User: The target is YedF, a putative sulfur carrier protein from Salmonella typhi.

Target sequence: MKNIVPDYRLDMVGEPCPYPAVATLEAMPQLKKGEILEVVSDCPQSINNIPLDARNHGYTVLDIQQDGPTIRYLIQK

Starting nanobody, numbered sequentially along the chain: QLQLVESGGGLVQAGGSMRLSCAASRNIRSIVMGWHRQAPGKQRELVAKIDRGTTTYADSVKGRFTISRDNTKNTVYLQMNSLKVEDTAVYYCAARYRGFRPPYWGQGTQVTVSS

Structure prediction before any mutation:
């Protein structure tokens, strides 16, 4: 059902918190309206920080998928 | 925001050496770092890049230039040896998150090689 194809991918595996969230906020302004960023993170606090940051900046969290220690976010501008 | 500041440029005679530095505002461990240059009237070209332990060089600089980084100082270096007049350009530091296309750029540092 979730067959969303992102326009960009941000690979933050191996980066400590809060850098996945920081990088997400740095990348999103570079997207055009409606474009989708995939963020991949393995820092546990990103599950709180990335969705909150996205919401606070008016972005839409389309999906969050956890695969073991890895969390994949789809965020639309 | 990720900020990059280049330093170390200047005037040098052909055959000489120079080391450029690029200080990043935060951790660059997982970031692809690179050096580009733009000579007057030419398009910006890649000189060297480093992705963790993997380095890549333009053919025109192989054997003369070495890219390295110190993750504890969040700094990338370009050691330039056997400099030629053709190496004269503004040198730009670039950073790109893996998987993400648009790079972050420094303001550039001028390197001038006189014969």
């Amino acid at each position: 059902m979730k067959n969303i194809v992102p326009d960009y991918r941000l690979d933050m595996v191996g980066e400590p918190c809060p850098y996945p969230a920081v990088a997400t906020l740095e990348a999103m302004p570079q997207l055009k309206k409606g474009e989708i960023l995939e963020v991949v993170s393995d820092c546990p606090q990103s599950i709180n920080n990335i969705p909150l940051d996205a919401r606070n900046h008016g972005y839409t969290v389309l999906d969050i998928q956890q695969d073991g220690p890895t969390i994949r976010y789809l965020i639309q501008k | 925001q990720l900020q990059l500041v280049e330093s170390g440029g200047g005037l040098v005679q052909a055959g000489g050496s120079m080391r450029l530095s690029c200080a990043a505002s935060r951790n660059i461990r997982s970031i692809v770092m690179g050096w580009h240059r733009q000579a007057p009237g030419k398009q910006r070209e890649l000189v060297a890049k480093i992705d963790r332990g993997t380095t890549t060089y333009a053919d025109s600089v192989k054997g003369r230039f070495t890219i390295s980084r110190d993750n504890t100082k969040n700094t990338v270096y370009l050691q330039m040896n056997s400099l030629k007049v053709e190496d004269t350009a503004v040198y730009y530091c670039a950073a790109r998150y893996r998987g993400f296309r648009p790079p972050y750029w420094g303001q550039g540092t001028q390197v001038t090689v006189s014969s």

Every structure and binding outcome here is computed, not measured.

For the first trial, evaluate the effect of the binder substitution P102→L on affinity.

Reply: There is no discernible effect on predicted affinity. With either residue at this CDR3 position, the binder cannot be placed reliably on the target, so there are no contacts to compare. The starting design remains the baseline.

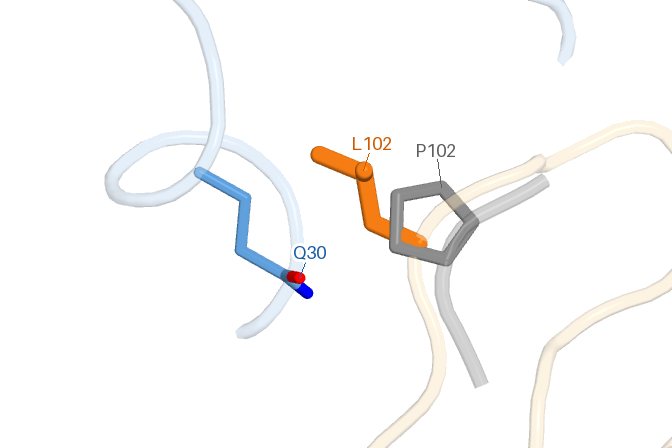
P102→L near target Q30, with the old side chain gray, the new one orange and target residues blue. These views use one predicted model apiece and draw its polar contacts as dashes; the description keeps to bonds found in a majority of the models.

User: Tell me whether N27→Y + S30→A gains or loses affinity.

Reply: It gains predicted affinity and becomes the baseline. A defined binding pose emerges: in CDR1, A30 rests against target M12 and E15 and hydrogen-bonds to E15 through its backbone, while Y27 grazes target Y19. Alanine may suit methionine's nonpolar surface, but this trial cannot separate the substitutions.

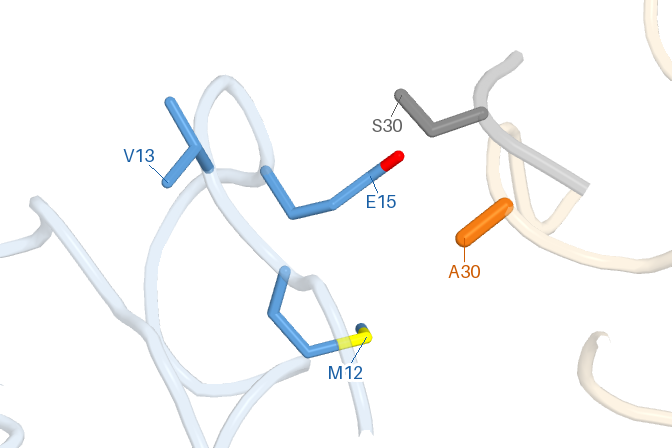
S30→A with target M12, V13 and E15.

User: Does I31→F + R52→K bind less or more avidly than the baseline?

Reply: More avidly, by prediction, so both carry forward. In CDR1, F31 brushes target E26, whereas I31 has no stable contact. In CDR2, K52 gives up arginine's faint contact with target V13 and E15. Binder Y97 takes over from A30 against target M12, suggesting a shifted fit, though neither substitution can be credited alone.

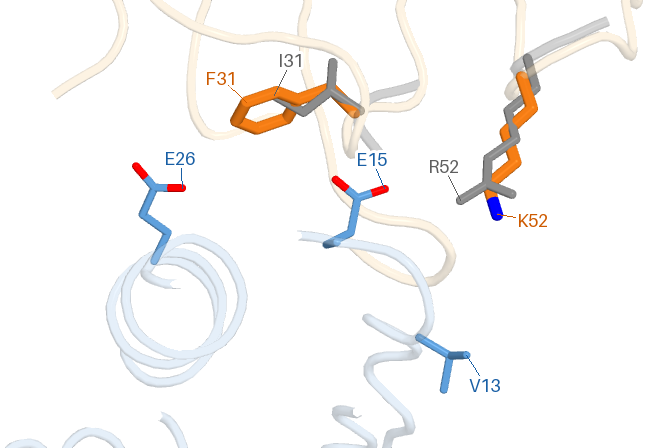
I31→F + R52→K with target V13, E15 and E26.

User: Which direction does binding move with R98→K?

Reply: Upward in the prediction, and K98 joins the baseline. In CDR3, arginine skims target R9 and D11, and lysine only R9. Binder A30 regains its packing on target M12, so the benefit may be indirect.

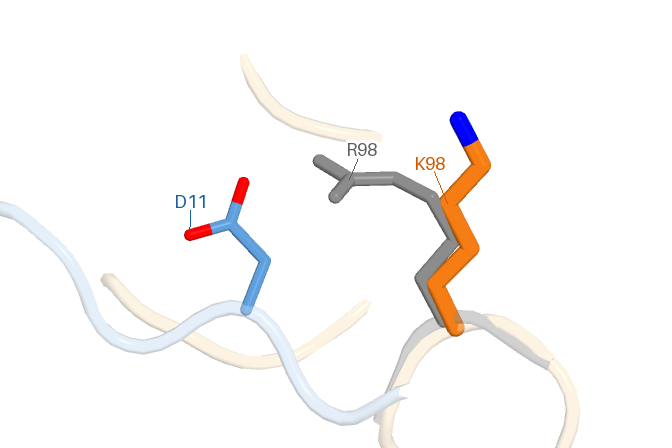
R98→K with target D11.

User: Claim: Y97→G and the baseline bind about equally. True or false?

Reply: False; the variant is predicted to bind far worse. In CDR3, Y97 lies against target L10, M12, A23 and E26 and hydrogen-bonds to E26. With glycine, no reliable pose remains, probably because both the ring's packing and the hydroxyl are gone.

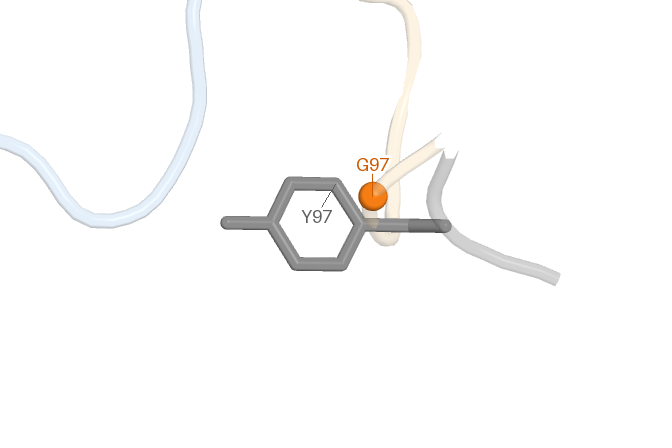
Y97→G, with the old binder laid onto the new pose and no target residue near enough to draw.

User: Is this binder improved by Y97→N + F100→T?

Reply: It appears not; modelled binding worsens greatly and the pose becomes uncertain. Besides Y97, this removes CDR3's F100, which nestles among target Y8, A27, Q30, L31 and L37. Two small polar residues presumably cannot cover this largely hydrophobic surface.

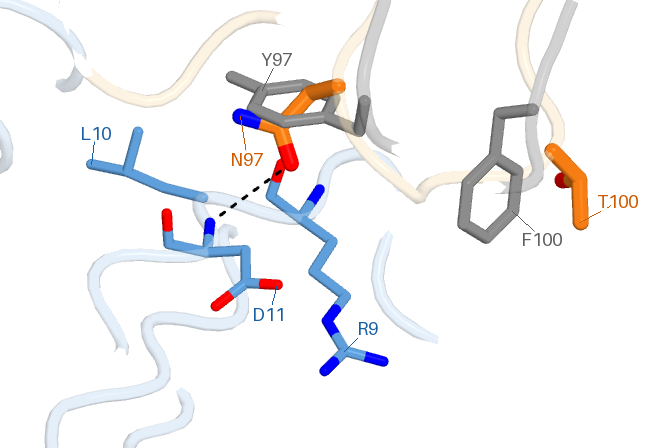
Y97→N + F100→T, with the old binder laid onto the new pose, beside target R9, L10 and D11.

User: Evaluate the effect of Y27→N on affinity.

Reply: Predicted affinity decreases, so Y27 stays. In this baseline it packs against target E15 and Y19 and hydrogen-bonds to E15, which the shorter asparagine hardly reaches. The hydrogen bond from binder Y97 to target E26 also disappears.

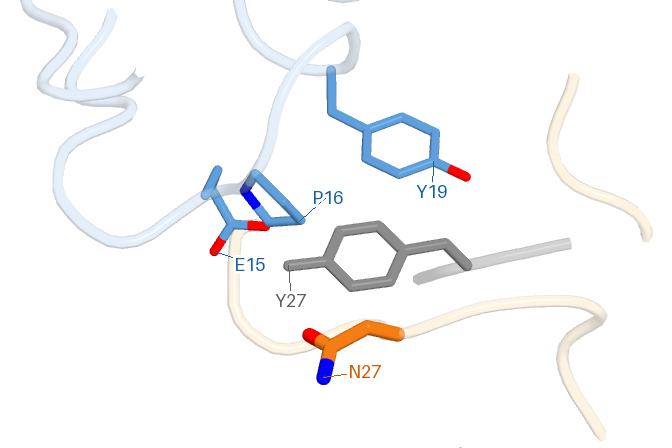
Y27→N with target E15, P16 and Y19.

User: Tell me whether F100→M gains or loses affinity.

Reply: It loses predicted affinity and is set aside. Methionine keeps the packing on target Y8, A27 and L37, but not Q30 or L31, perhaps lacking the ring's breadth. Binder R101 trades its bond to target Q30 for contacts with Y8, and target E26 loses both packing from binder Y97 and a hydrogen bond from binder Y104.

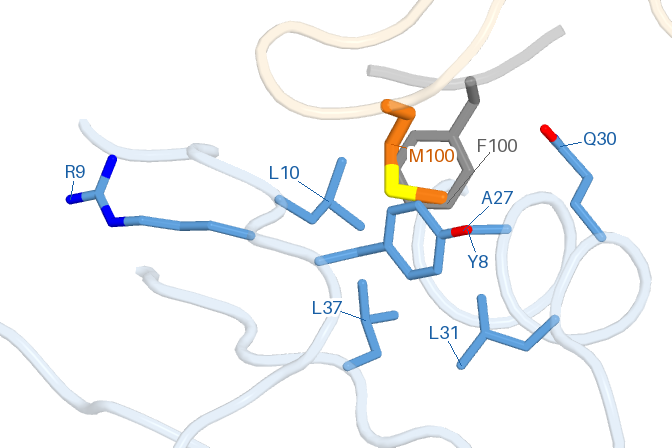
F100→M with target Y8, A27, Q30, L31 and L37 among the residues drawn.

User: Does R101→Q bind less or more avidly than the baseline?

Reply: Far less avidly, as computed, with no dependable pose. R101, in CDR3, hydrogen-bonds to target Q30 through its backbone. Glutamine could do the same, so that contact does not explain the loss.

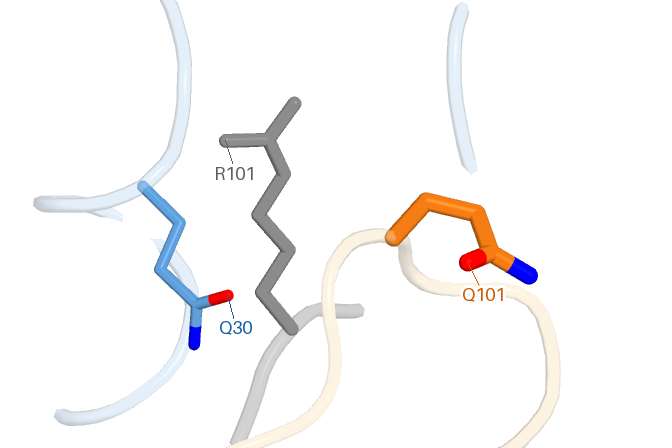
R101→Q with target Q30.

User: Which direction does binding move with R26→L?

Reply: Sharply downward in the prediction. Binder R26, in CDR1, forms a salt bridge with target E26, whereas uncharged leucine makes no lasting contact. Binder A30 also loses its packing on target M12, and Y97 its bond to target E26, suggesting that the charge pair helps seat both loops.

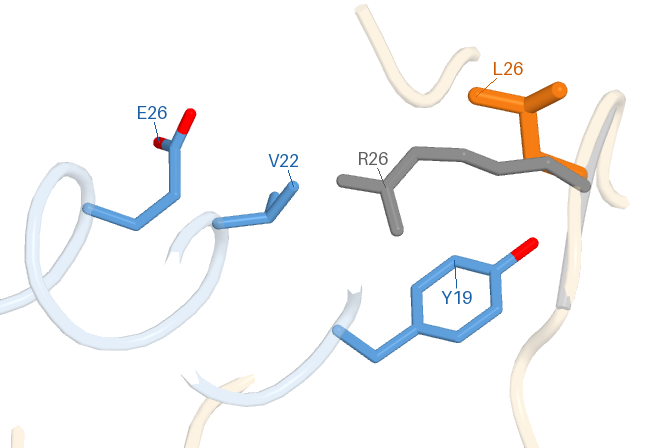
R26→L with target Y19, V22 and E26.

User: Claim: K52→N and the baseline bind about equally. True or false?

Reply: False; the variant is expected to bind worse. In this baseline K52 forms a salt bridge with target E15, and the shorter, neutral asparagine holds no contact, a likely cause. Other contacts rearrange too: binder R29 replaces A30 against target E15, and binder F100 exchanges target Q30 for L10.

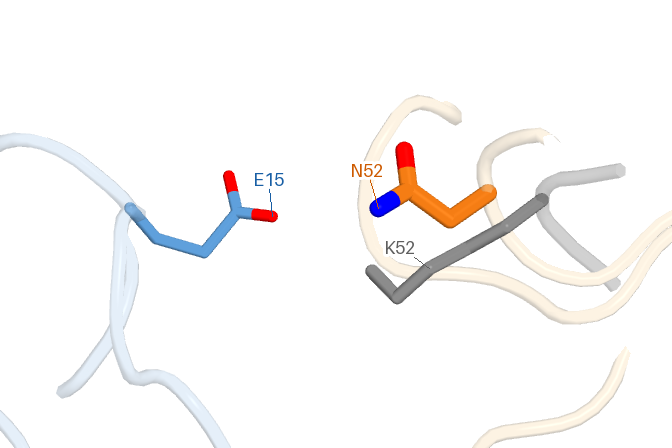
K52→N with target E15.

User: Is this binder improved by Y97→G + P103→E?

Reply: It appears not; predicted binding worsens greatly, leaving no trustworthy pose. P103, in CDR3, only grazes target Q30. Removing Y97's ring and hydrogen bond is already very costly alone, so glutamate's effect cannot be read.

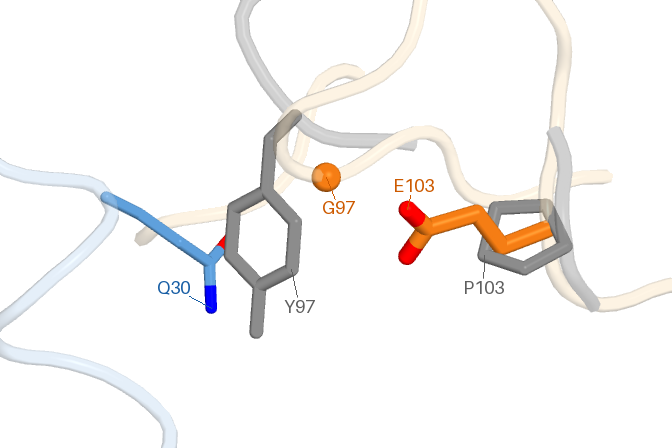
Y97→G + P103→E, with the old binder laid onto the new pose, near target Q30.

User: Evaluate the effect of F31→A on affinity.

Reply: Predicted affinity decreases steeply, and the binder's placement becomes unclear. F31's light touch on target E26 does not account for so large a change. Its bulk may instead support the shape of the binder's loops.

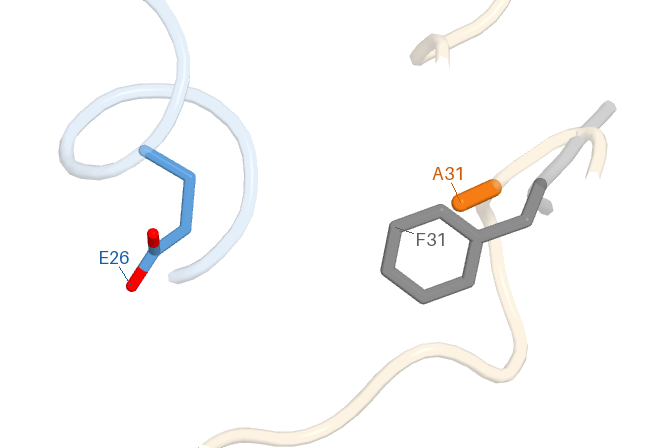
F31→A with target E26.

User: Tell me whether P103→V gains or loses affinity.

Reply: It gains predicted affinity, and V103 enters the baseline. Proline skims target Q30, while valine skims both E26 and Q30; binder A30 stops packing on target M12. These small changes explain little, though replacing rigid proline may let CDR3 settle better.

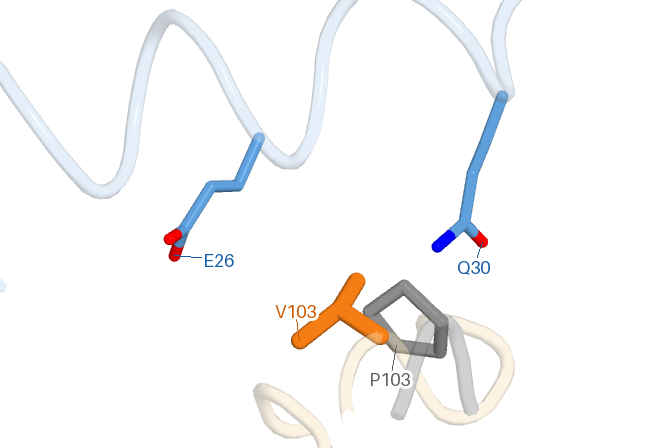
P103→V with target E26 and Q30.

User: Does Y97→L + G99→F bind less or more avidly than the baseline?

Reply: Far less avidly, by prediction, and without a settled pose. Leucine is hydrophobic but cannot reproduce tyrosine's hydrogen bond to target E26. Binder G99 just reaches target Y8, where phenylalanine might crowd the interface. Either substitution could be responsible.

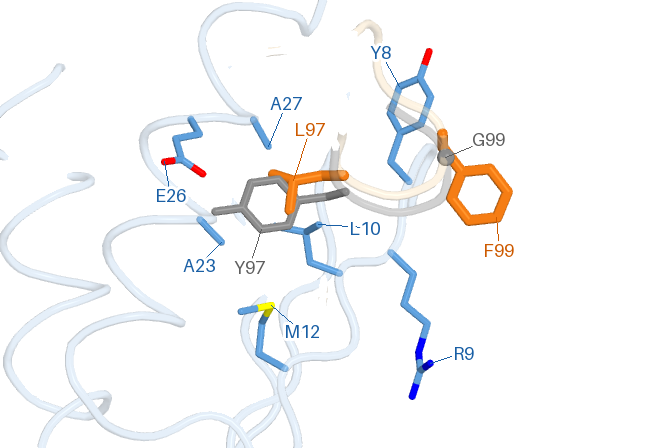
Y97→L + G99→F with target Y8, R9, L10, M12, A23, E26 and A27.

User: Which direction does binding move with R26→Q + Y97→I?

Reply: Steeply downward as modelled, with no convincing pose. Binder R26 now only brushes target Y19, V22 and E26, while Y97 retains its extensive packing and hydrogen bond. Losing tyrosine plausibly matters, but so might losing arginine's charge.

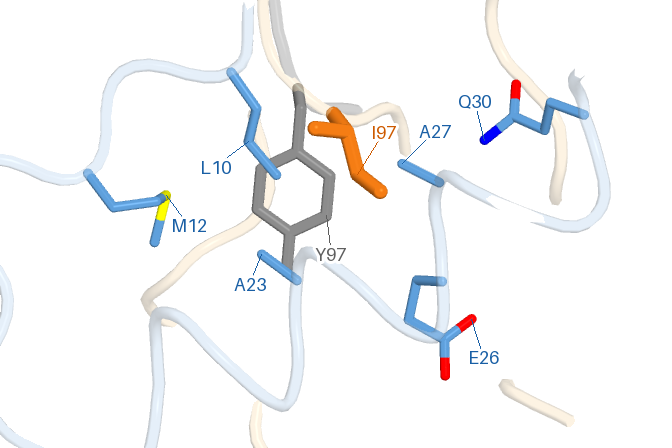
Y97→I with target L10, M12, A23, E26, A27 and Q30.

User: Claim: F100→M, made on the current baseline, leaves binding about equal. True or false?

Reply: True, about equal in the prediction, and F100 stays. Methionine preserves packing on target Y8, A27 and Q30, losing L37. Unlike in the earlier F100→M trial, neighbouring contacts survive, which may explain the tolerance.

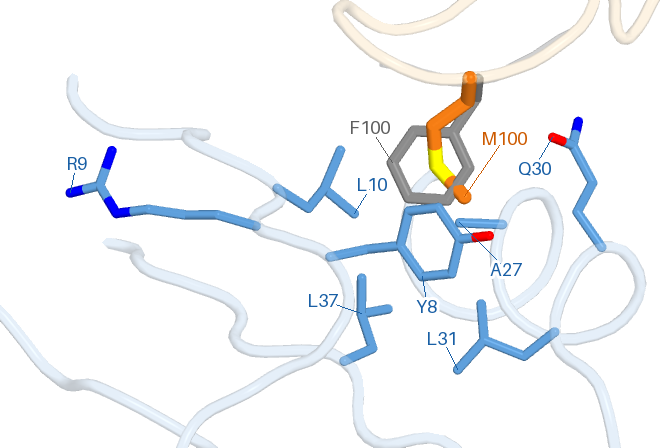
F100→M with target Y8, R9, L10, A27, Q30, L31 and L37.

User: Is the current baseline improved by Y27→N?

Reply: It appears not; predicted binding hardly changes, and Y27 stays. Asparagine loses tyrosine's hydrogen bond to target E15 and its packing on E15 and P16. However, binder A30 picks up target M12 and binder F100 picks up target L31, possibly compensating this time.

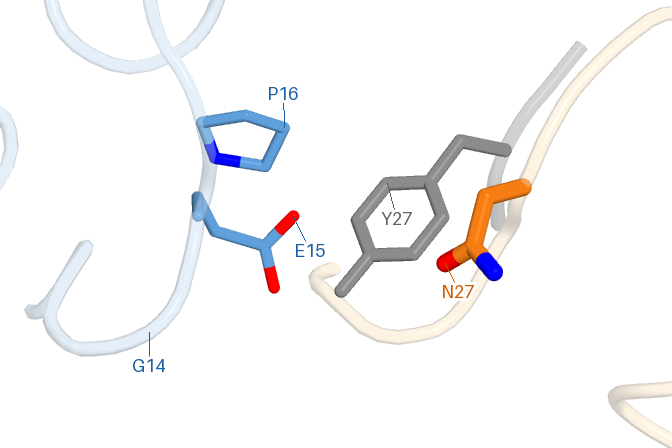
Y27→N with target G14, E15 and P16.

User: Evaluate the effect of P102→L on the current baseline's affinity.

Reply: Predicted affinity decreases greatly. Proline scarcely meets target Q30, whereas leucine packs against E26 and bonds to Q30 through its backbone. Binder R29 and A30 gain contacts too. Yet binder Y27 loses its bond to target E15, and Y97 its bond and packing with target E26. Leucine may disturb an established fit, which the starting design lacks in the first trial.

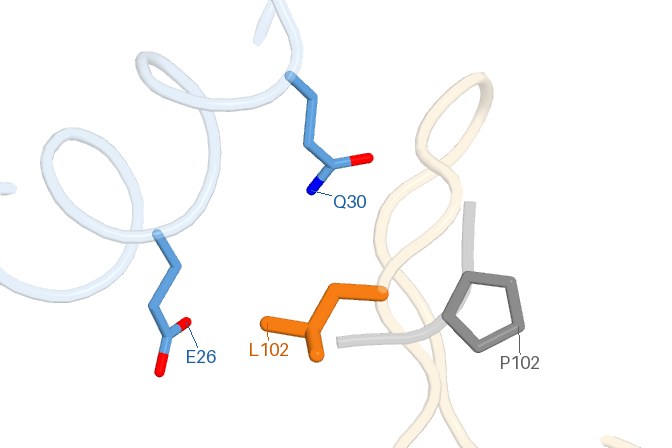
P102→L with target E26 and Q30.

User: Which design ranks highest, and what does this target want from a binder?

Reply: The design carrying N27→Y + S30→A + I31→F + R52→K + R98→K + P103→V ranks highest. It is predicted to bind far better than the start, with a confidently modelled interface.

Its sequence: QLQLVESGGGLVQAGGSMRLSCAASRYIRAFVMGWHRQAPGKQRELVAKIDKGTTTYADSVKGRFTISRDNTKNTVYLQMNSLKVEDTAVYYCAARYKGFRPVYWGQGTQVTVSS

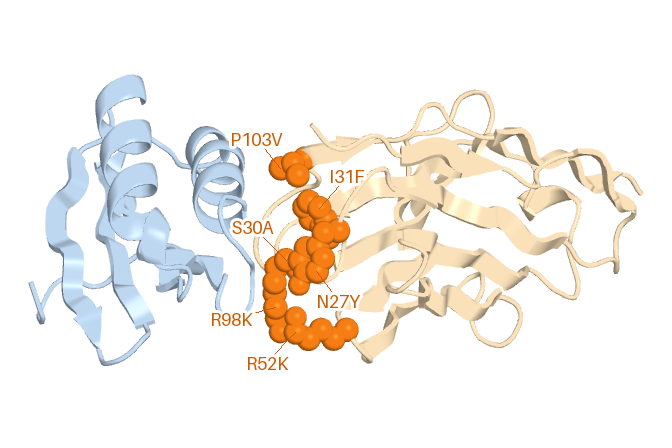
The whole complex, with the target pale blue, the binder pale orange and side chains that differ from the start as orange spheres.

Above all, the predictions favor tyrosine at binder position 97, its ring covering target L10, M12 and A23 while it hydrogen-bonds to E26. Position 100 needs a large hydrophobic side chain against target Y8, A27, Q30 and L37, with phenylalanine more dependable than methionine. Binder R101 adds a backbone bond to target Q30, and binder Y104 bonds to target E26.

At the target's E15 loop, the predictions favor binder Y27 and A30, although the tyrosine's value depends on the surrounding design. They also favor keeping binder R26 and K52 positively charged near the target's glutamates, along with F31, K98 and V103 despite their light contacts.

They argue against replacing binder Y97, shrinking F31 to alanine, or putting glutamine at 101 or leucine at 102. New contacts appear to be a poor trade when they cost the established hydrogen bonds to target E15 and E26.